Fitting an antibody to a dihydroneopterin aldolase/epimerase domain

A surface that mixes greasy and charged side chains poses a double problem: a binder must cover the nonpolar groups without burying polar ones that lack a partner. The site considered here, on a dihydroneopterin aldolase/epimerase domain-containing protein from an unclassified Helicobacter, is such a surface. The binder is an antibody Fv. All structures are computed, and each verdict rests on a predicted interface, not a measured affinity.

Target sequence: MQSLTLIIENFELEAIIGILDFERKIPQKILLEGVFTYDYHDKDFIDYIRVKNLIKELLETKQYGLIEEALLDIIKHLKQNFNPITSISLTLKKPQITNDCIVGVKVNKTF

Starting antibody: VH: QVQLQESGPGLVKPSETLSLTCSVSGGSISFGQLTWIRQPPGKGLEWVGYILSGRITNYNPSLKSRITISVAPSKNHFSLELTSMTAADTAVYYCARDEQKENKFSEYWGQGTLVTVSS VL: DIVMTQSPVSLPVTPGEPASISCNSSQSLVNPFGINMVDWYLQKPGQSPKLMIYLASYRAFGVPDRFSGSGSGTDFTLKISRVEAEDVGVYYCMQSLQKPATFGPGTRVDIK

Folding the sequences together gives this model.
């Protein structure tokens, strides 16, 4: 059994995210980065297209408020759908919400 | 699709607490914005308050902390409690939920429930 | 609270003709991001309100192209390019810049 890591970088989406009134109505650009460690056994692998599609579906349908809530819910669904995953590091940034910085949250979870 | 239904008493005595429940079908309420609005008979609309993601609340200050909005995610319900009812609180009460459909914003409203405060 | 006013109070219309409803606010409704925080609702007879226009000019899902919204700052307009019989009811504008969100008093649109 080998521990392998799936890397997703510069994943751009538009989503409803945030607690400001206009954020509830207009999708905004977000940037995601993820590192997914998993057990590789008998050619079991994590299909990165399925990972991307699940993240995209959740962000497009759930209408999350806080970034923290989004990340925790996404990580829960990823573990449920990809049992070989042993750790997830997931970052969500909102590059358009401020003029002077890029804000985001990162969550690291080990299973 | 998403449907909302208000339920609760149609008649409330002065000084008592109103409890209304909104049941939501066709979607989870764990996230998103859930709102209460009211309309006195023959009059315009008044925003009561909302709860976002089951925890972030905003209430109409004119109701002076008489409001509590909460969620019951296991039942897919959210509720309004309004204490110290008076005749001024007689209204049709609506619940609403925001939604994105085909990249456009929308709101789904319940049919409304009339609450009368009778002295 | 931000006070919203509407004109006219009542608007008799003939089907096929255009209609225009005005909404004014006691202060600017532009947020720090340059967004006009105004929505429009239609309440048809015997029905709950329905969102028609959000953030001054976006049509909500399922709203026909004959409805449009415009304006900025304190002055906003909802237009119907060709009124249909199903468009009768009371139109409300609402500001969402400051809490509490506040509605205009409504404009009643009826067939002549």
């Amino acid at each position: 059994m080998q521990s392998l890591t799936l890397i997703i970088e510069n994943f751009e989406l538009e989503a409803i995210i945030g607690i400001l009134d206009f954020e509830r109505k207009i999708p905004q650009k977000i940037l995601l980065e993820g590192v997914f460690t998993y057990d590789y056994h008998d050619k079991d692998f994590i299909d990165y297209i399925r990972v991307k599609n699940l993240i995209k579906e959740l962000l497009e349908t759930k209408q999350y408020g806080l970034i923290e809530e989004a990340l925790l819910d996404i990580i829960k669904h990823l573990k449920q759908n990809f049992n070989p995953i042993t750790s997830i590091s997931l970052t969500l940034k909102k590059p358009q919400i401020t003029n002077d910085c890029i804000v985001g949250v990162k969550v690291n979870k080990t299973f | 699709q998403v449907q909302l239904q208000e339920s609760g008493p149609g008649l409330v005595k002065p000084s008592e607490t109103l409890s209304l429940t909104c049941s939501v079908s066709g979607g989870s309420i764990s996230f998103g914005q859930l709102t209460w609005i009211r309309q006195p008979p023959g009059k315009g609309l008044e925003w009561v308050g909302y709860i976002l993601s089951g925890r972030i609340t905003n209430y109409n200050p004119s109701l002076k902390s008489r409001i509590t909005i909460s969620v019951a995610p296991s039942k897919n319900h959210f509720s309004l409690e309004l204490t110290s009812m008076t005749a001024a609180d007689t209204a049709v009460y609506y619940c609403a939920r925001d939604e994105q459909k085909e990249n456009k914003f929308s709101e789904y409203w319940g049919q409304g429930t009339l609450v009368t405060v009778s002295s | 609270d931000i006070v919203m006013t509407q004109s006219p109070v009542s608007l008799p219309v003939t089907p096929g003709e255009p209609a225009s409803i005005s909404c004014n606010s006691s202060q600017s409704l532009v947020n720090p991001f340059g967004i006009n925080m105004v929505d429009w609702y239609l309440q048809k007879p015997g029905q709950s309100p329905k969102l028609m226009i959000y953030l001054a000019s976006y049509r909500a899902f399922g709203v026909p192209d004959r409805f449009s919204g415009s304006g900025s700052g304190t002055d906003f307009t909802l237009k119907i390019s060709r009124v249909e019989a199903e468009d009768v009811g009371v139109y409300y504008c609402m500001q969402s810049l400051q809490k509490p969100a506040t509605f205009g008093p409504g404009t009643r649109v009826d067939i002549k």

Numbering runs sequentially along each chain. Antibody residues are marked heavy or light, and unmarked residues belong to the target. Initially, the light chain covers Leu20, Phe22, Ile26 and Ile97, the heavy chain meets Ile19 and the region from Lys62 to Asp73, and both touch Lys25. Each design is built on and compared with the working design, the best so far.

The light Phe33→Tyr/Met37→Leu design shows essentially unchanged predicted binding. In CDR-L1, the tyrosine rests on Leu20, Phe22 and Ile97 just as phenylalanine does, so its hydroxyl appears to add little. The shorter leucine gives up methionine's packing on Asp21 and Phe22 and only grazes the latter. Neither mutation is kept.

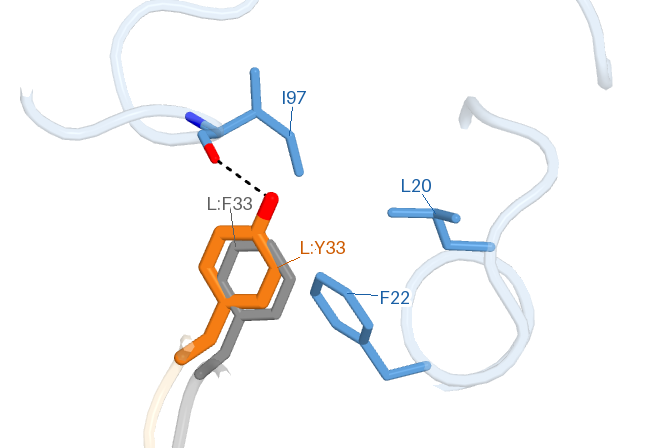
Light Phe33→Tyr beside Leu20, Phe22 and Ile97, with the old side chain gray, the new one orange and target residues blue. These views use one predicted model apiece and draw its polar contacts as dashes; the description keeps to bonds found in a majority of the models.

Judged against the working design, heavy Ser53→Lys/Glu99→Leu/Phe105→Glu has a far looser predicted hold. Beforehand, heavy Ser53 hydrogen-bonds to Glu69, heavy Glu99 brushes Gln63, and heavy Phe105 lies against Arg24 and Lys25. Afterwards the antibody cannot be placed reliably, so the new contacts are unknown. Lengthening a small interface residue and removing an aromatic ring are both plausible costs. The design is dropped.

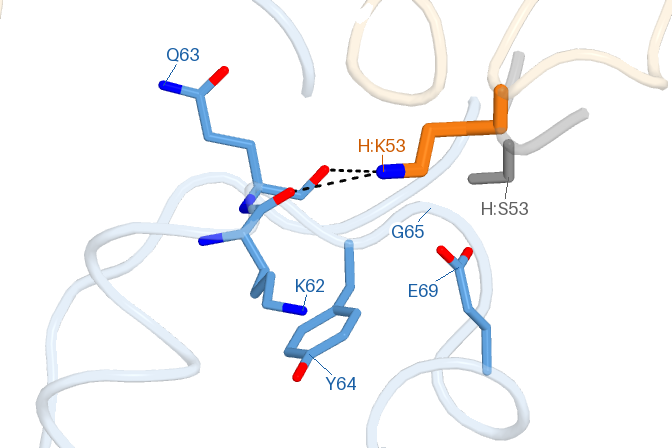
Heavy Ser53→Lys, shown with Lys62, Gln63, Tyr64, Gly65 and Glu69.

Heavy Gly32→Pro/light Ile35→Tyr seems to enhance modelled affinity. The tyrosine keeps isoleucine's contact with Phe22 and extends to Ile26. The proline, like the glycine, only skims the target near Arg24 and Gln63, but it may stiffen CDR-H1. Either could account for the gain, which comes although the backbone of heavy Gln100 loses its hydrogen bond to Gln63. The pair enters the working design.

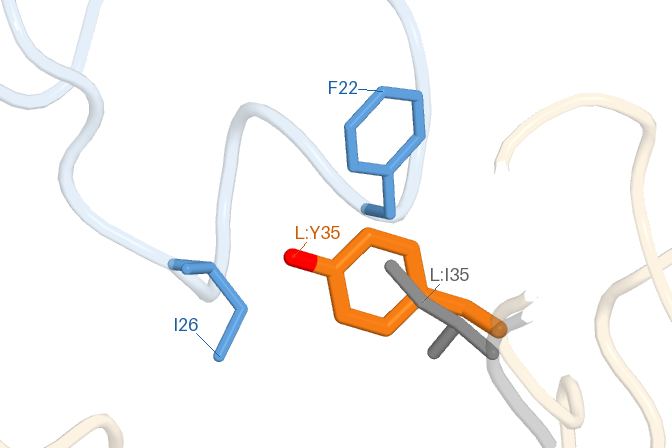
Light Ile35→Tyr next to Phe22 and Ile26.

With heavy Phe31→Leu/Ile56→Leu, interaction with the target is expected to be disfavoured. Heavy Phe31 spans Lys62, Tyr64 and Asp73, whereas leucine no longer reaches Asp73. Heavy position 56 meets Leu66 with either isomer. The loss of the broad ring is the more visible explanation, though the branching at heavy 56 may also matter. Both mutations are discarded.

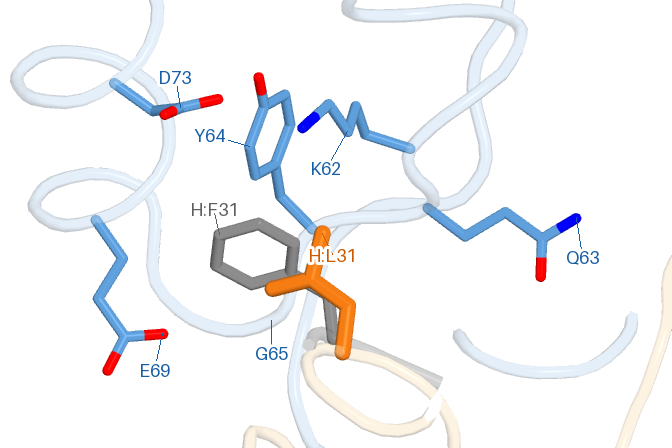
Heavy Phe31→Leu among Lys62, Gln63, Tyr64, Gly65, Glu69 and Asp73.

For heavy Ser53→Asp/Glu107→Ile, predicted affinity improves over the working design. In CDR-H2, the serine's hydrogen bond to Glu69 gives way to bonds between aspartate and the backbone of Gly65 and Leu66. An acid near Glu69 might look unpromising, but a short carboxylate is well suited to accepting hydrogen bonds from backbone NH groups. Heavy position 107 has no lasting target contact before or after, so any contribution is presumably indirect. Elsewhere, heavy Pro32 settles on Gln63 and light Leu55 on Phe22, while heavy Phe105 leaves Arg24. Both mutations are carried forward.

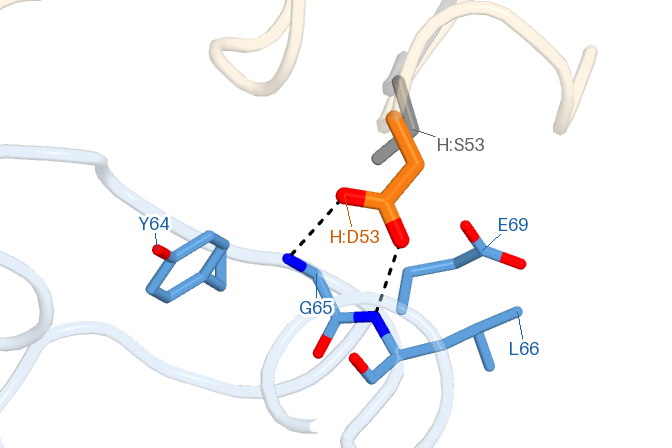
Heavy Ser53→Asp with Tyr64, Gly65, Leu66 and Glu69.

The heavy Leu52→Phe/light Tyr35→Leu design shows greatly reduced predicted binding. The leucine still touches Phe22 and Ile26, and the phenylalanine adds Gly65 to the existing contacts with Ile19 and Arg24. However, neighbouring heavy Asp53 loses its bond to Gly65 and sits close to the like charge of Glu69, while heavy Phe31 and Pro32 lose contacts. The larger ring may be displacing these loops. The working design stands.

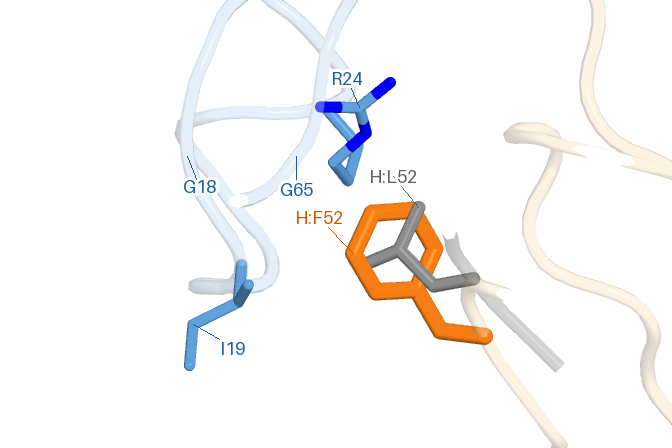
Heavy Leu52→Phe near Gly18, Ile19, Arg24 and Gly65.

Compared with the working design, the modelled hold of heavy Phe31→Tyr/light Met37→Leu is neither firmer nor looser. Tyrosine preserves the ring's packing and adds a hydrogen bond to Asp73, while leucine again withdraws from Asp21 and Phe22. A new hydrogen bond need not pay, since both partners must first give up water. Neither mutation is retained.

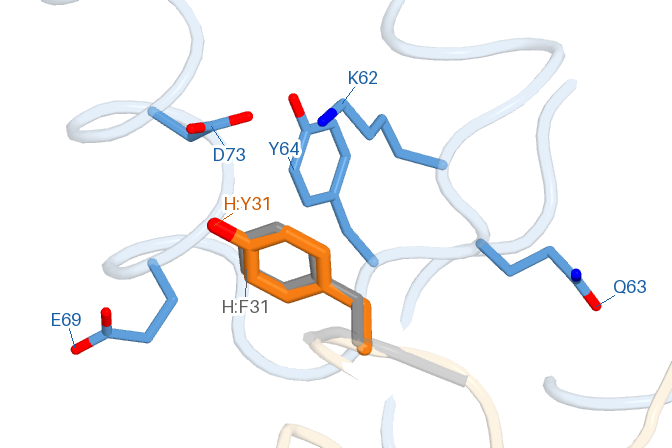
Heavy Phe31→Tyr with Lys62, Gln63, Tyr64, Glu69 and Asp73.

Heavy Leu52→Tyr/heavy Gln100→Met/light Leu55→Lys seems to diminish computed affinity sharply. The tyrosine gains a bond to the Ile19 backbone, but with a ring at this position heavy Asp53 again loses Gly65. In CDR-H3, methionine packs on Ile16 and Gln63 but cannot reproduce glutamine's hydrogen bond to the Lys25 backbone. In CDR-L2, lysine surrenders leucine's packing on Phe22, Lys25 and Ile26 and brings a positive charge near Lys25. Any of these could contribute, and all are rejected.

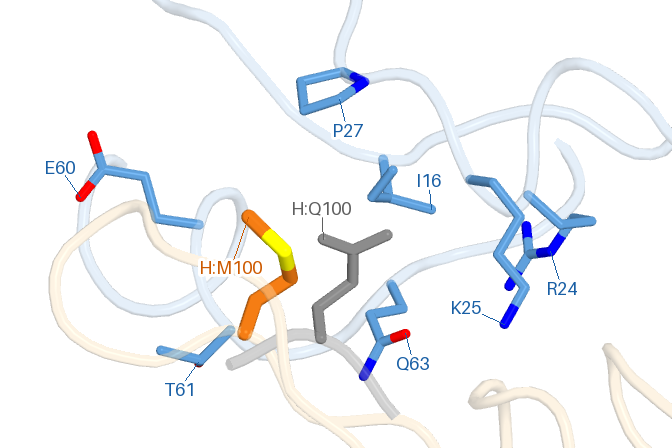
Heavy Gln100→Met, shown with Ile16, Arg24, Lys25, Pro27 and Gln63.

With heavy Arg55→His/heavy Glu99→Asp/light Met37→Leu, interaction is predicted to be favoured. The compact histidine replaces arginine's salt bridge to Glu69 with a hydrogen bond. Heavy Asp99 remains marginal to Gln63, and light Leu37 merely brushes Asp21. Nearby, heavy Leu52 now reaches Gly65, and the backbone of heavy Asp98 bonds to Gln63. Because light Leu37 has appeared in designs that made no headway, the heavy mutations are the likelier source of the gain, perhaps through closer seating of their loops. All three join the working design.

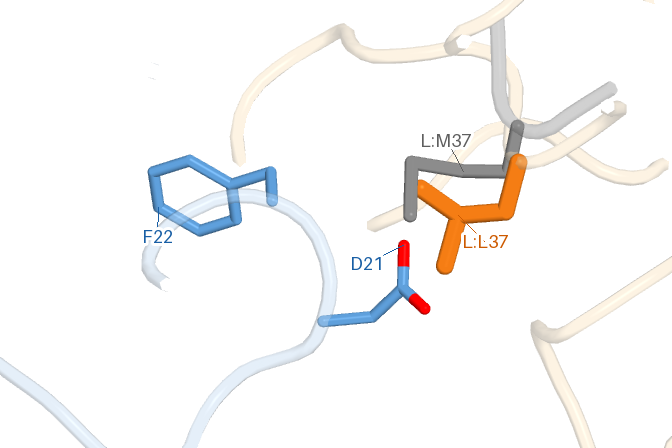
Light Met37→Leu beside Asp21 and Phe22.

For heavy Ile56→Trp/Phe105→Tyr, predicted affinity falls far below that of the working design. The new residues keep the old partners, Leu66 and Lys25 respectively, and find no others. Meanwhile, heavy His55 loses its bond to Glu69 and heavy Leu52 leaves Gly65. Both lie in the same loop as the tryptophan, which suggests that its bulk disturbs CDR-H2, although the tyrosine cannot be cleared. The pair is set aside.

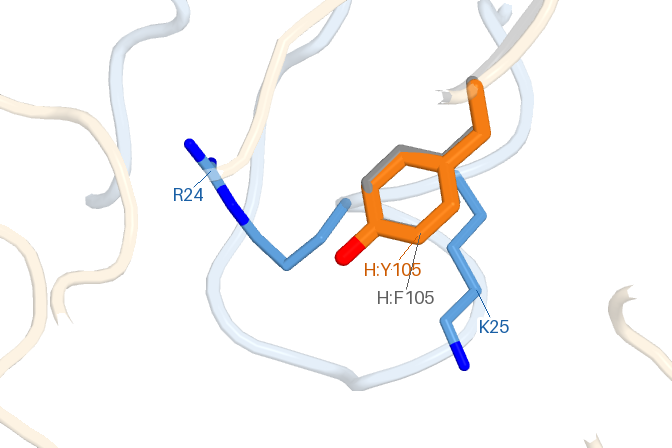
Heavy Phe105→Tyr with Arg24 and Lys25.

The heavy Asp98→Gly/light Phe33→Trp design shows about the same predicted binding. The bond from heavy position 98 to Gln63 uses the antibody's backbone and survives removal of the side chain. Tryptophan covers Leu20, Phe22 and Ile97 as before and adds a bond to the Ile97 backbone, with no evident net benefit. Neither is adopted.

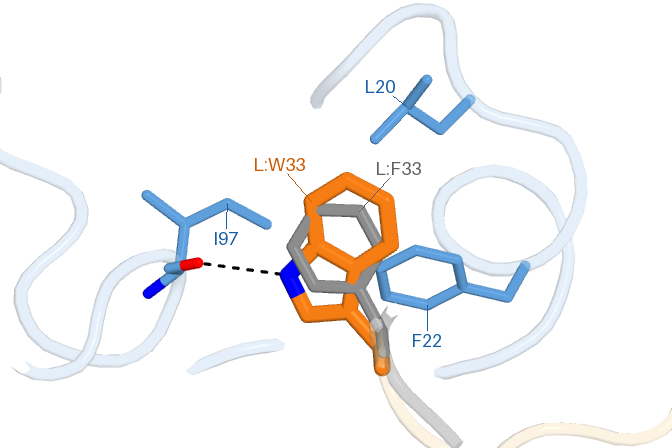
Light Phe33→Trp against Leu20, Phe22 and Ile97.

Set against the working design, heavy Pro32→Arg/light Leu37→Trp/light Tyr54→Phe has a much looser computed hold. Arginine adds a hydrogen bond to proline's contact with Gln63, but puts its positive charge beside Arg24. Tryptophan presses on Asp21, which leucine only brushes, and the framework phenylalanine touches Ile26 as well as Lys25. Heavy Asp53 again loses Gly65 and lies near the charge of Glu69. Repulsion and crowding are both reasonable suspects, and the design is abandoned.

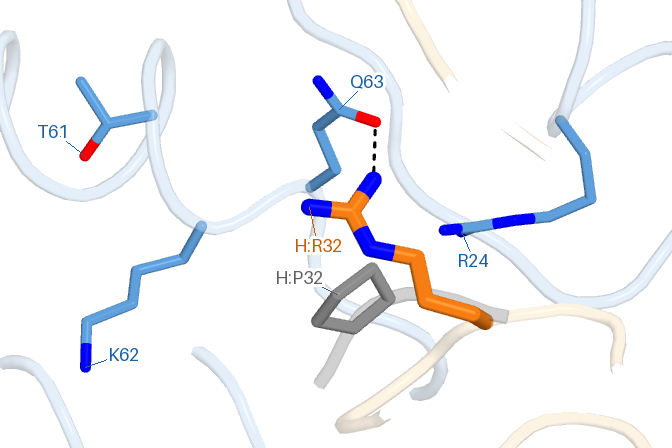
Heavy Pro32→Arg with Arg24, Thr61, Lys62 and Gln63.

Light Tyr35→Leu/Asp39→Gln seems to leave predicted affinity intact. Leucine keeps Phe22 but loses Ile26, and glutamine lies against Lys25 where aspartate forms a salt bridge. Neither lost contact appears essential. The tolerance of light Leu35 here also points to heavy Phe52 as the cause of the earlier large drop, though the background has since changed. The working design stays as it is.

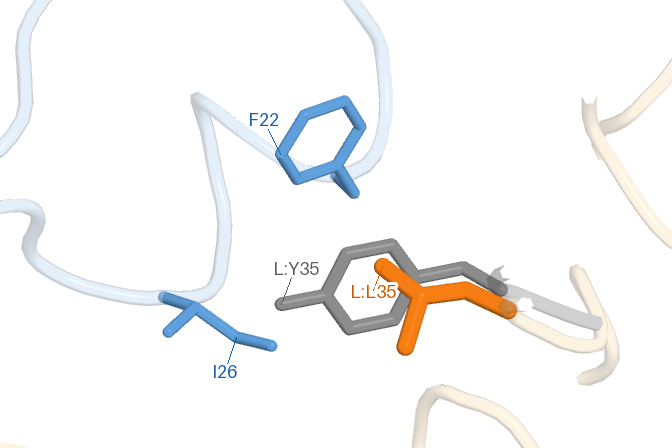
Light Tyr35→Leu next to Phe22 and Ile26.

With heavy Phe31→His/Asp53→Lys, interaction is expected to be strongly disfavoured. Lysine forms a salt bridge with Glu69 and bonds to the Gln63 backbone, but forfeits aspartate's bonds to Gly65 and Leu66, and heavy His55 loses Glu69. The smaller, more polar histidine at heavy 31 leaves Tyr64 and Asp73. Pairing opposite charges apparently cannot make up for these losses, and neither mutation is kept.

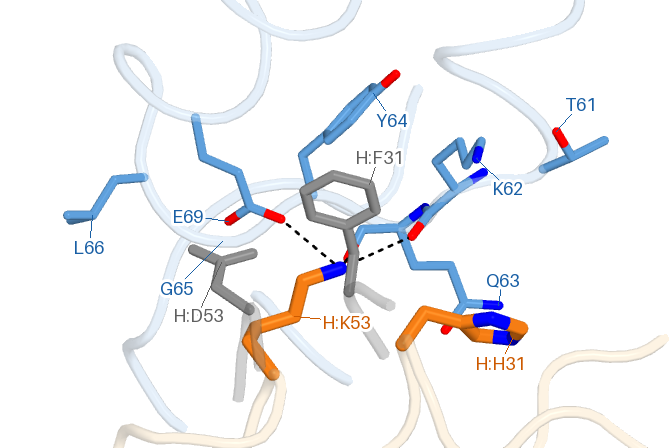
Heavy Asp53→Lys and Phe31→His along the stretch from Thr61 to Leu66, with Glu69.

For heavy Leu52→Ala/light Tyr58→Arg, modelled affinity is greatly diminished. Alanine is too short to maintain leucine's contacts with Ile19, Arg24 and Gly65, and the backbone bond from heavy Asp98 to Gln63 also disappears. Arginine still touches Ile26, but offers it a charged, flexible partner in place of a ring. Lost nonpolar packing probably explains the fall, and the design is discarded.

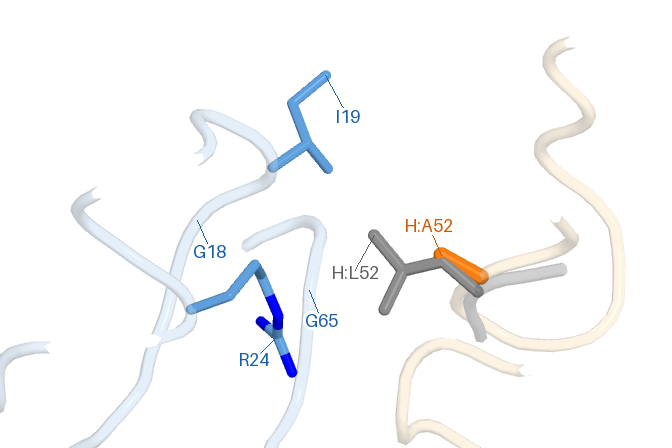
Heavy Leu52→Ala near Gly18, Ile19, Arg24 and Gly65.

The heavy Phe31→Tyr/light Phe33→Tyr design shows little change in predicted binding. Both rings keep their partners, and heavy Tyr31 again bonds to Asp73, while heavy Leu52 loses Gly65 and heavy Asp98 loses Gln63. As before, the hydroxyls appear tolerated without being useful, so the phenylalanines remain.

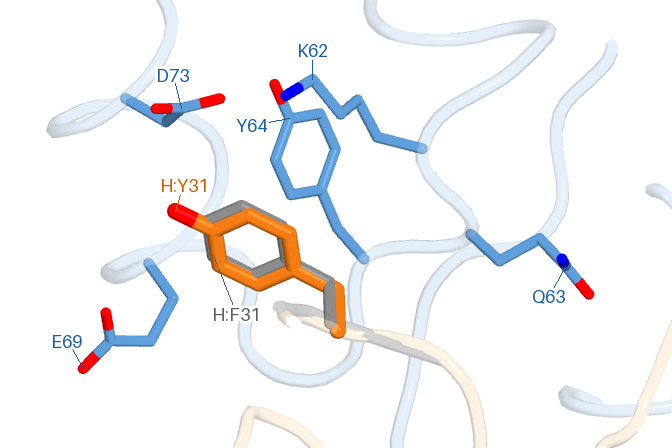
Heavy Phe31→Tyr shown with Lys62, Gln63, Tyr64, Glu69 and Asp73.

The best design overall carries heavy Gly32→Pro/Ser53→Asp/Arg55→His/Glu99→Asp/Glu107→Ile and light Ile35→Tyr/Met37→Leu. Its interface is modelled with confidence, and its predicted binding is far better than that of the starting antibody.

Final antibody: VH: QVQLQESGPGLVKPSETLSLTCSVSGGSISFPQLTWIRQPPGKGLEWVGYILDGHITNYNPSLKSRITISVAPSKNHFSLELTSMTAADTAVYYCARDDQKENKFSIYWGQGTLVTVSS VL: DIVMTQSPVSLPVTPGEPASISCNSSQSLVNPFGYNLVDWYLQKPGQSPKLMIYLASYRAFGVPDRFSGSGSGTDFTLKISRVEAEDVGVYYCMQSLQKPATFGPGTRVDIK

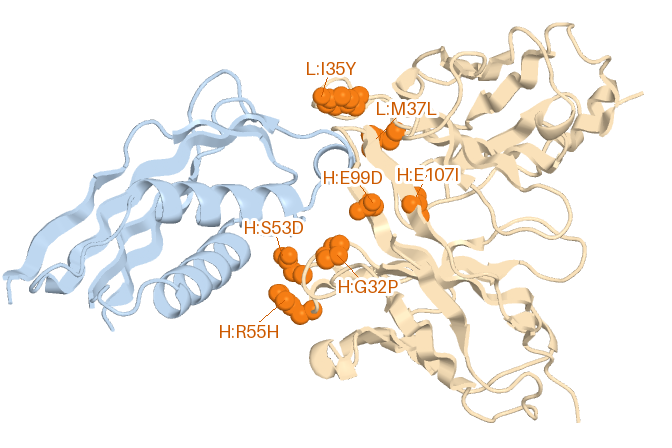
The final complex, with the target pale blue, the antibody pale orange and side chains that differ from the start as orange spheres.

Since no mutation is tested alone, the preferences of this target are inferences. The predictions favor a closely fitted CDR-H2: leucine at heavy 52 against Ile19 and Arg24, aspartate at heavy 53 on the Gly65–Leu66 backbone, histidine at heavy 55 for Glu69, and isoleucine at heavy 56 on Leu66. They also favor phenylalanine or tyrosine at heavy 31 over Tyr64 and Asp73, proline beside it, and retention of heavy Gln100 and Phe105 at Lys25. The nonpolar patch around Phe22 accepts any of the aromatics tried at light 33 and tyrosine or leucine at light 35, with light Leu55 and Tyr58 covering Ile26.

The predictions weigh against rings or alanine at heavy 52, lysine at heavy 53, great bulk at heavy 56, and new positive charges near Arg24, Lys25 and Ile26. An added hydrogen bond or salt bridge is no assurance of stronger predicted binding, especially when it comes at the expense of the fit of the heavy loops.